The target is a DUF2187 domain-containing protein.

Target sequence: MPKLKVGDMVEIQDRAGAEQYTTEGQHCLVIETGTVFMNGDGQFLQTLRLQDPCGDEFFILSRQVKLIKNGGMNK

Starting minibinder: MRKRVRINIRNREGELLKRLDFPGNPYVDRLPDDVEVIGIAFFPTKEEDVYNPFLLLDDGRFLPLGATVKGIDPEDENLVVDINVEDQ

The two are predicted to dock like this:
Amino acid sequence: MPKLKVGDMVEIQDRAGAEQYTTEGQHCLVIETGTVFMNGDGQFLQTLRLQDPCGDEFFILSRQVKLIKNGGMNK
Amino acid sequence: MRKRVRINIRNREGELLKRLDFPGNPYVDRLPDDVEVIGIAFFPTKEEDVYNPFLLLDDGRFLPLGATVKGIDPEDENLVVDINVEDQ
Repeated sequence: MPKLKVGDMVEIQDRAGAEQYTTEGQHCLVIETGTVFMNGDGQFLQTLRLQDPCGDEFFILSRQVKLIKNGGMNK
Repeated sequence: MRKRVRINIRNREGELLKRLDFPGNPYVDRLPDDVEVIGIAFFPTKEEDVYNPFLLLDDGRFLPLGATVKGIDPEDENLVVDINVEDQ
């Protein structure tokens, strides 16, 4: 799965953990990316800070969203 | 009631590379007993090589640890973390 980057637009597929902030189907902007390391097993996942259309921010895992618009020329 | 978060960062050979220790903060201290910490996230800051850590909970929430950390390469695929949350 390609990594998401700052500036990408995503659609929420699974709002688990962010139920107070968003709902499935909402379009959000990726404003920050990060890495989560899973406890004890050496696995890691991409995590995101997203911004909704009102400017409110929340965290989610990249696997909970889908890319809907590429954020530009940063490769 | 206060909790301590200790994180050991090892390589895949088992060598301890770094230990992080976060004495009590209000977010961790108020965790319900039935919520488990399953990971740790490192977000970049404006300073190079400085990261803002968050605990990932099994219900999907991210909790801030409240202090930045240095000397961790989150792109290093050889890192293994062990997270312990203990009563003080």

Every structure and binding outcome described here was predicted by computation, not measured.

The first design changed the binder's G to W at position 39 and I to H at position 83. G39 had grazed the target's V36 to N39 stretch, and I83 had packed and hydrogen-bonded against target N39. This variant was predicted to be a far worse binder than the starting baseline. No reliable complex emerged. Tryptophan may have crowded the neighbouring strands, but either mutation could have been responsible.

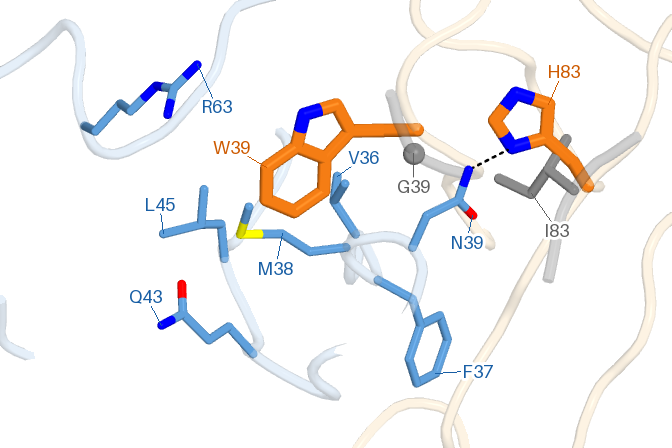
G39W and I83H near target V36 to N39, with old side chains gray, new ones orange and target residues blue. Dashes in these pictures mark polar contacts in a single prediction; some don't hold up in repeat predictions, and the text doesn't count them.

Next came V to N at position 37, F to I at 54 and G to H at 60. Binder F54 had rested on target F59, while V37 brushed target N39 and G60 brushed A16 and G17. The changes lowered predicted affinity. I54 still reached target F59 and H60 met G17, but packing elsewhere on target V36, M38 and G42 disappeared, perhaps outweighing the new polar contacts to R63 and T35.

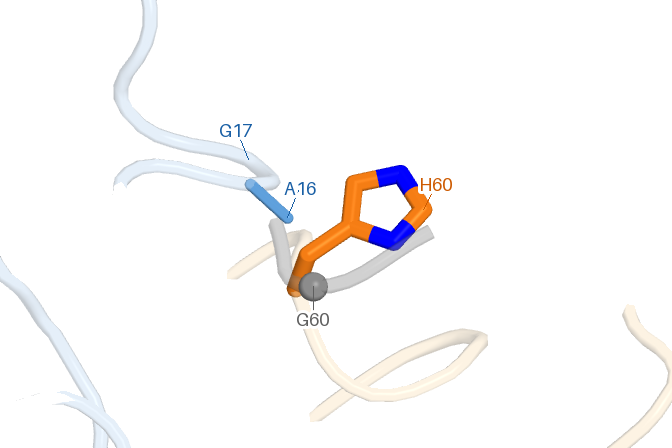
G60H beside target A16 and G17.

Another design combined A to G at position 41, which had packed on target V36, with L to K at 79, which had lain against target F37. The computed outcome was positive for binding, and this became the baseline. G41 only skimmed target T35 and V36, K79 stayed on F37, and binder L56 gained target M38. Losing the methyl group may have let the strands settle together, though the two mutations were not separated.

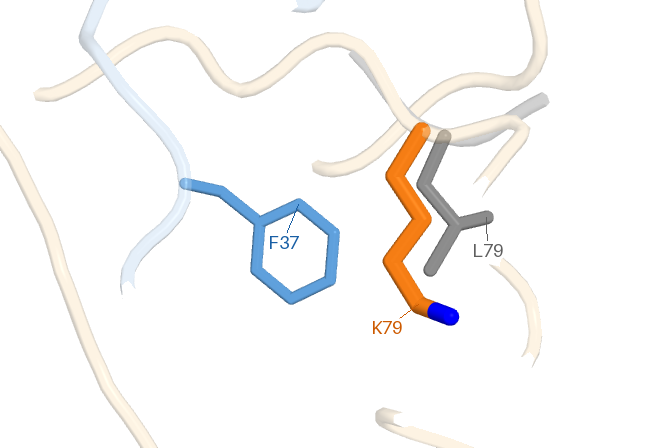
L79K beside target F37.

That baseline then received G to T at position 39, F to V at 43 and K back to L at 79. Binder G39 had sat lightly along target V36 to N39, K79 on F37, and F43 across E32, T33, G34, T47, L48 and F59. Predicted binding strength fell sharply, and the model found no convincing pose. Valine was probably too short to cover that broad patch, and position 39 may again have lacked room.

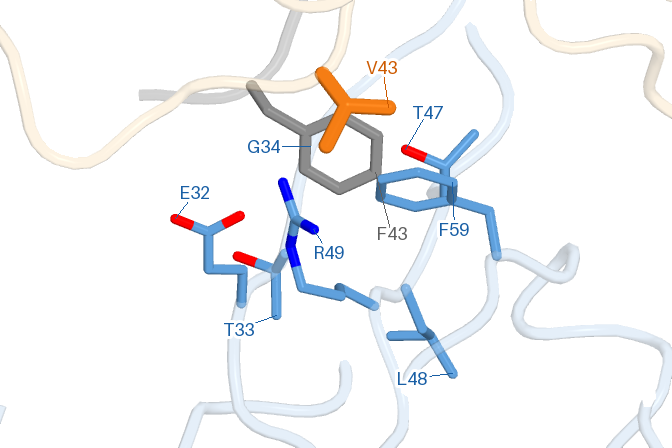
F43V among target E32 to G34, T47 to R49 and F59.

The following mutations were R to N at position 12, P to T at 74 and V to Q at 81. Binder R12 had hydrogen-bonded to the target's G42 backbone, P74 had grazed T35 and F37, and V81 had packed on F37 while pairing with G40. The variant was modelled as a much poorer binder, without a dependable complex. Polar glutamine against an aromatic ring was one plausible cause among the three.

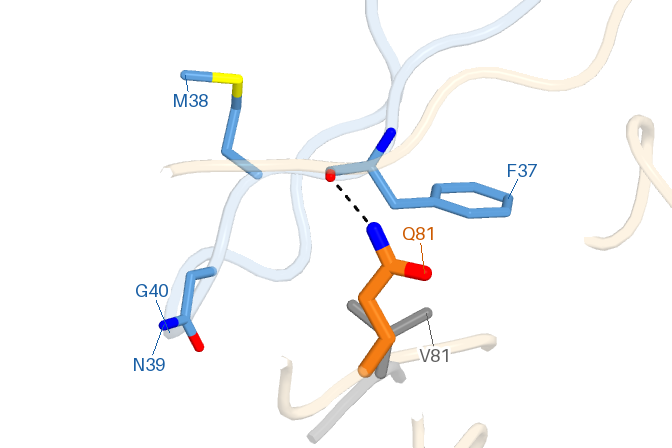
V81Q near target F37 to G40.

Then came R to K at position 12, which had bonded to target G42, and V to L at 80, which had packed on target G40. Predicted affinity was essentially unaltered, and the baseline stayed. Both new side chains made only glancing contact around target G42, while binder L56 picked up target L61. The arginine's hydrogen bond therefore looked dispensable.

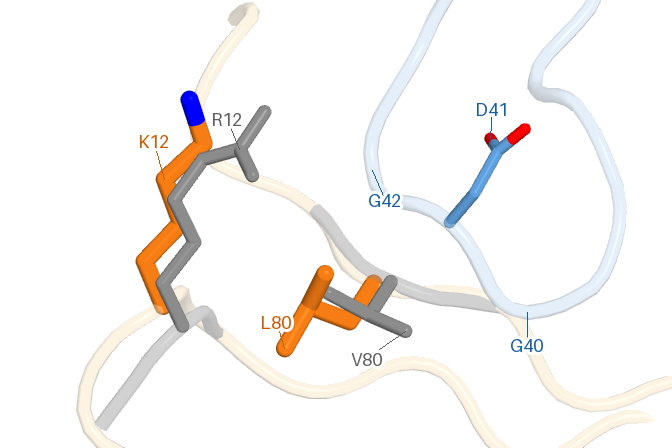
V80L and R12K near target G40, D41 and G42.

The next design paired I to V at position 38 with F to N at 62. Binder I38 had packed on target M38 and paired with the N39 backbone, and F62 had covered target T47, F59, I60 and L61. Against the baseline, the calculation came out negative for binding. V38 kept its contacts, but N62 held only F59, and binder D59 lost its backbone bond to target G17. Leaving a largely hydrophobic patch uncovered was the likelier cost.

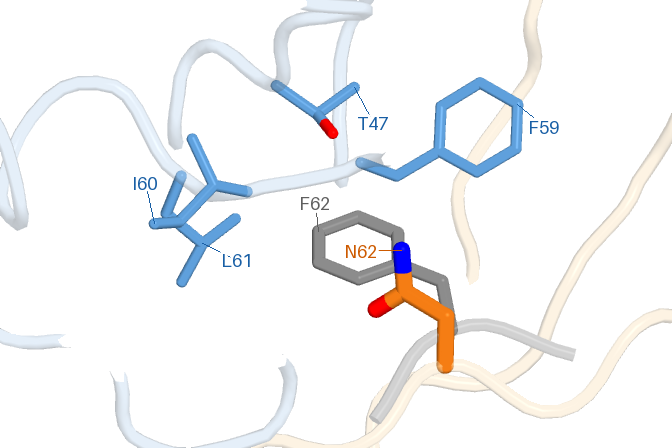
F62N facing target T47, F59, I60 and L61.

Another tried I to Y at position 40, F to Y at 43 and V to M at 80. Binder I40 had paired with the target's F37 backbone, F43 had filled the patch between E32 and F59, and V80 had touched G40. Expected binding strength dropped steeply. Y40 preserved the pairing, and Y43 hydrogen-bonded to target T47 and the L48 backbone but left E32. M80 loosened, and contacts with target G17 and G42 were lost. The larger side chains may have shifted the whole binder.

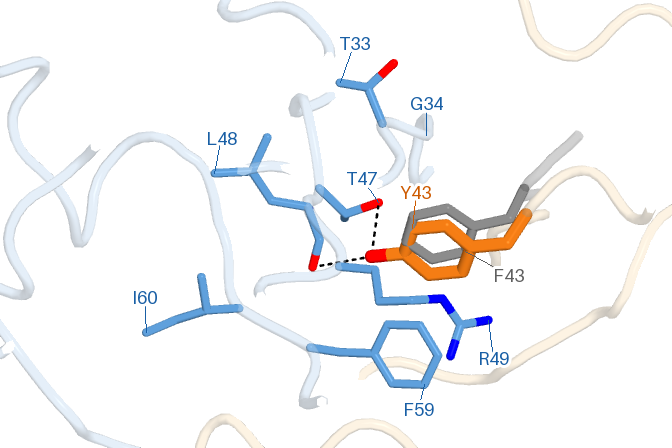
F43Y among target T33, G34, T47 to R49, F59 and I60.

Next were F to Y at position 42 and L to V at 56. Binder F42 had paired with the target's T35 backbone and packed on F37, while L56 had spanned V36 and M38. This was predicted to bind far worse than the baseline. Y42 kept F37 but lost the backbone bond, and the shorter V56 no longer reached M38. Together these losses probably weakened the centre of the interface.

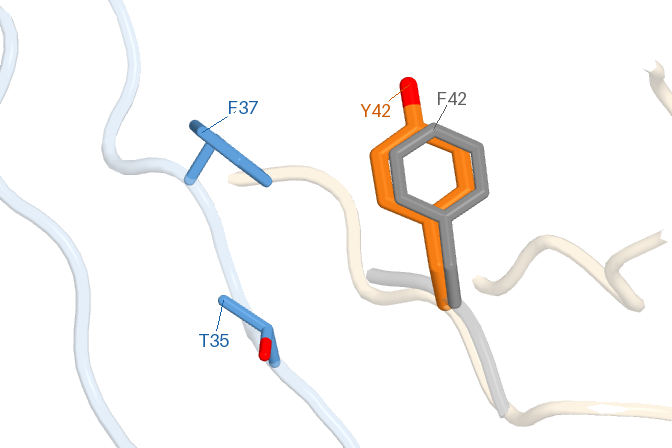
F42Y beside target T35 and F37.

A further design made L to T at position 57, R to E at 61 and F to M at 62. Binder L57 had no lasting target contact, R61 had leaned on target G17, and F62 had covered T47 and F59 to L61. Modelled affinity decreased. T57 remained out of contact, E61 drew back from G17, and M62 reached V36 but gave up I60 and L61. Methionine seemed an incomplete substitute for the flat ring, although the charge reversal could also have mattered.

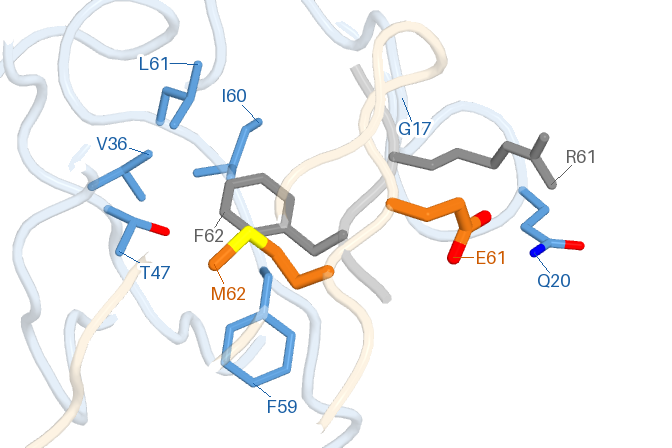
F62M and R61E near target G17, V36, T47 and F59 to L61.

Then came R to N at position 12, G to W at 41 and D to Y at 82. Binder R12 had bonded to target G42, G41 had skimmed T35 and V36, and D82 had brushed N39. The computed effect on binding was strongly negative. N12 lost contact and Y82 found target G40. W41 packed on target T35, V36, T47 and F59 and hydrogen-bonded to T47, but binder F43 lost T33, G34 and T47. The tryptophan appeared to displace its neighbour.

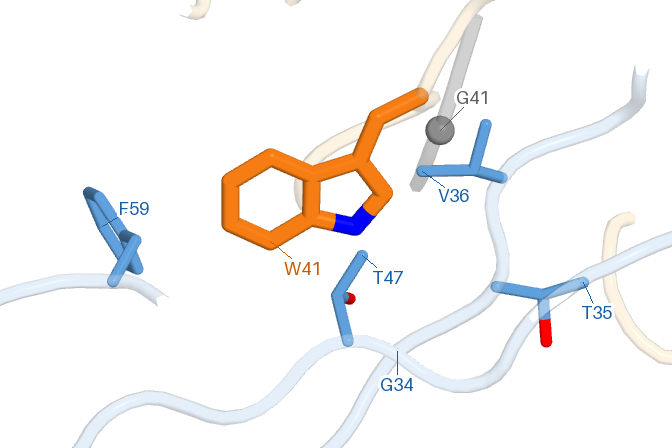
G41W among target G34 to V36, T47 and F59.

One design changed only F to Q at position 54, which had no persistent target contact in this baseline. Predicted binding weakened. Q54 touched target F59, yet binder F43 slipped off target E32, T33 and G34. The phenylalanine may have been bracing the adjacent binder strand, so lacking a direct contact did not make it free to change.

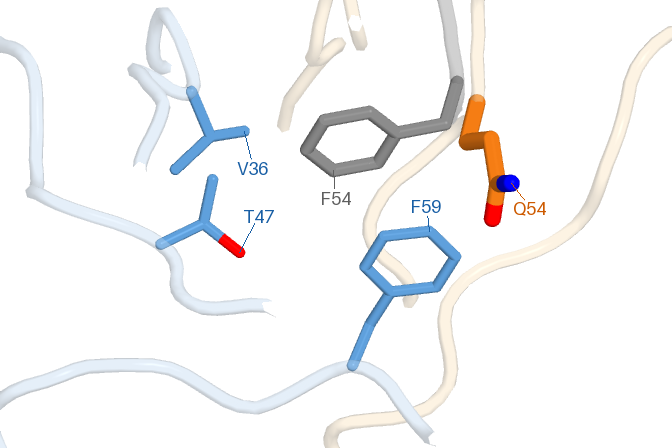
F54Q near target V36, T47 and F59.

The same position was revisited with F to N at 54, alongside F to E at 42, whose old residue had paired with target T35 and packed on F37. The variant was expected to be a far poorer binder, and no trustworthy pose was found. Replacing two aromatic strand residues with polar ones could have undermined both the binder's sheet and its packing on the target.

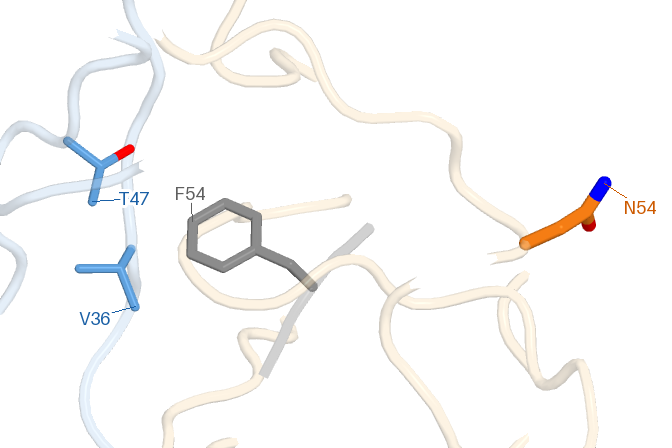
F54N, with the variant overlaid on the earlier design's pose, near target V36 and T47.

Next was a lone G to S at position 41, where glycine had skimmed target T35 and V36. This greatly reduced predicted affinity. S41 packed on V36 and hydrogen-bonded to target T47, while binder R61 lost target G17. Those contacts hardly explained so large a drop. Taken with the alanine and tryptophan variants, it suggested that this spot preferred no side chain at all.

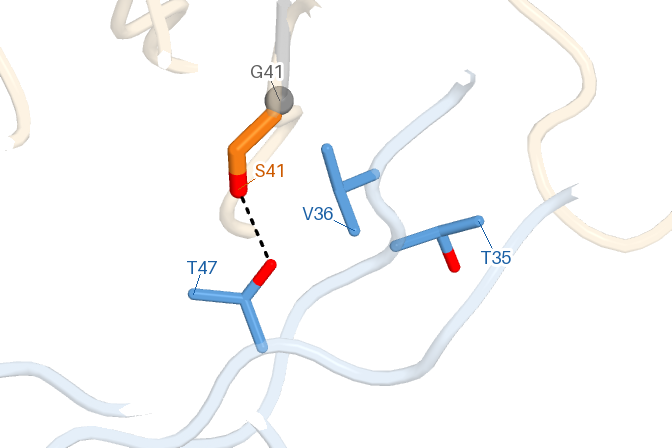
G41S beside target T35, V36 and T47.

Another design combined I to V at position 40, which had paired with target F37, and F to R at 62, which had covered T47 and F59 to L61. The computed result was unfavorable for binding. V40 kept the pairing. R62 touched target F59 and I60 and bonded to the I60 backbone, but abandoned T47 and L61, and contacts with target G17 and M38 also went. As with asparagine and methionine, incomplete coverage of the patch was a likely reason.

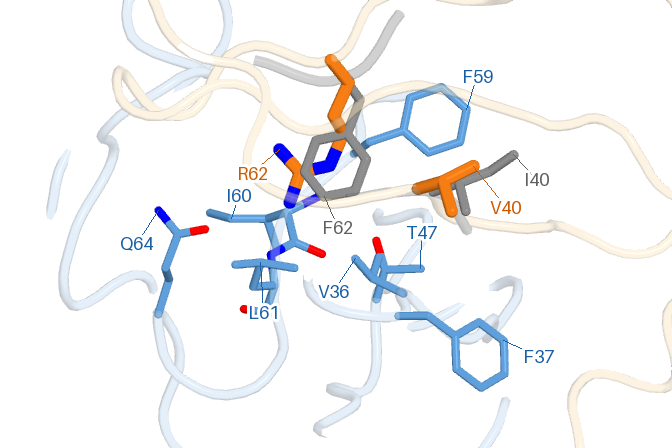
F62R and I40V near target V36, F37, T47 and F59 to L61.

Then came G to L at position 60 alone, where glycine had just brushed target A16 and G17. Predicted binding strength grew, making this the new baseline. L60 packed on A16, and binder F54 gained target V36. Leucine probably filled spare space with a nonpolar surface suited to alanine. The more polar histidine had met G17 instead, though other mutations had clouded that comparison.

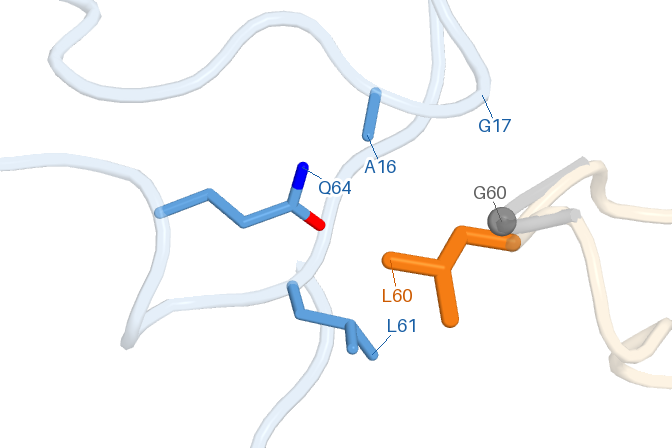
G60L near target A16, G17, L61 and Q64.

To that baseline were added R to E at position 30, F to H at 43 and E to Y at 77. Binder R30, in a helix, had no stable target contact, F43 had occupied the patch between target E32 and F59, and E77 had touched target F44. This variant was predicted to be a better binder and was kept. E30 stayed off the interface. H43 retained all the old packing and added hydrogen bonds to target E32 and T47, Y77 packed on T35 and F44, and binder P74 gained a backbone bond to T35. A compact polar ring plausibly suited this partly polar patch, but no mutation could be credited alone.

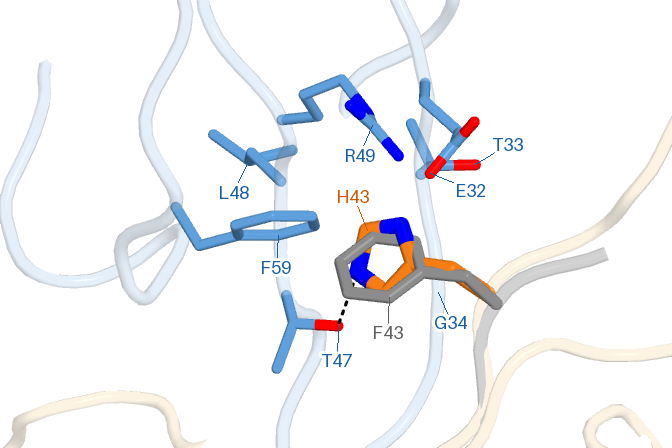
F43H among target E32 to G34, T47 to R49 and F59.

That design was the best overall, with a confidently modelled interface and far better predicted binding than the start. It carried R30E, A41G, F43H, G60L, E77Y and L79K.

Final sequence: MRKRVRINIRNREGELLKRLDFPGNPYVDELPDDVEVIGIGFHPTKEEDVYNPFLLLDDLRFLPLGATVKGIDPEDYNKVVDINVEDQ

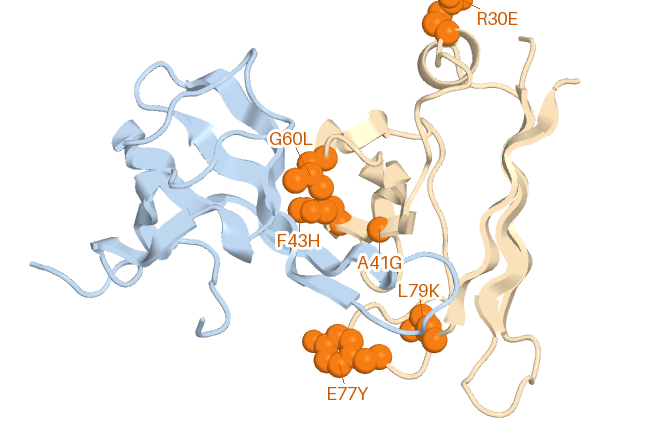
The final complex, with the target pale blue, the binder pale orange and side chains that differ from the start as orange spheres.

The predictions favored a binder that paired its backbone with the target's T35 to G40 stretch, through binder I38, I40, F42 and V81, with I83 also bonding to target N39. Along that pairing they favored glycine at binder position 41, and probably at 39. Around it they favored hydrophobic packing, with binder F42 and V81 on target F37, F54 and L56 on V36, and I38 and L56 on M38.

Beside the pairing, the preferred designs had a ring at binder position 43, best of all histidine reaching target E32 and T47, and phenylalanine at 62 covering T47 and F59 to L61. At the edges they had leucine at 60 against target A16, an intact backbone bond from binder D59 to target G17, and tyrosine at 77 against T35 and F44. The clearest support was for G41, F54 and L60, each of which was tested singly.

The predictions argued against adding a side chain at binder position 41, putting polar residues at 54 or 62, and trading established packing for a new hydrogen bond. Bonds to target T47 appeared in several much poorer designs, and accompanied a predicted gain only when the surrounding contacts survived.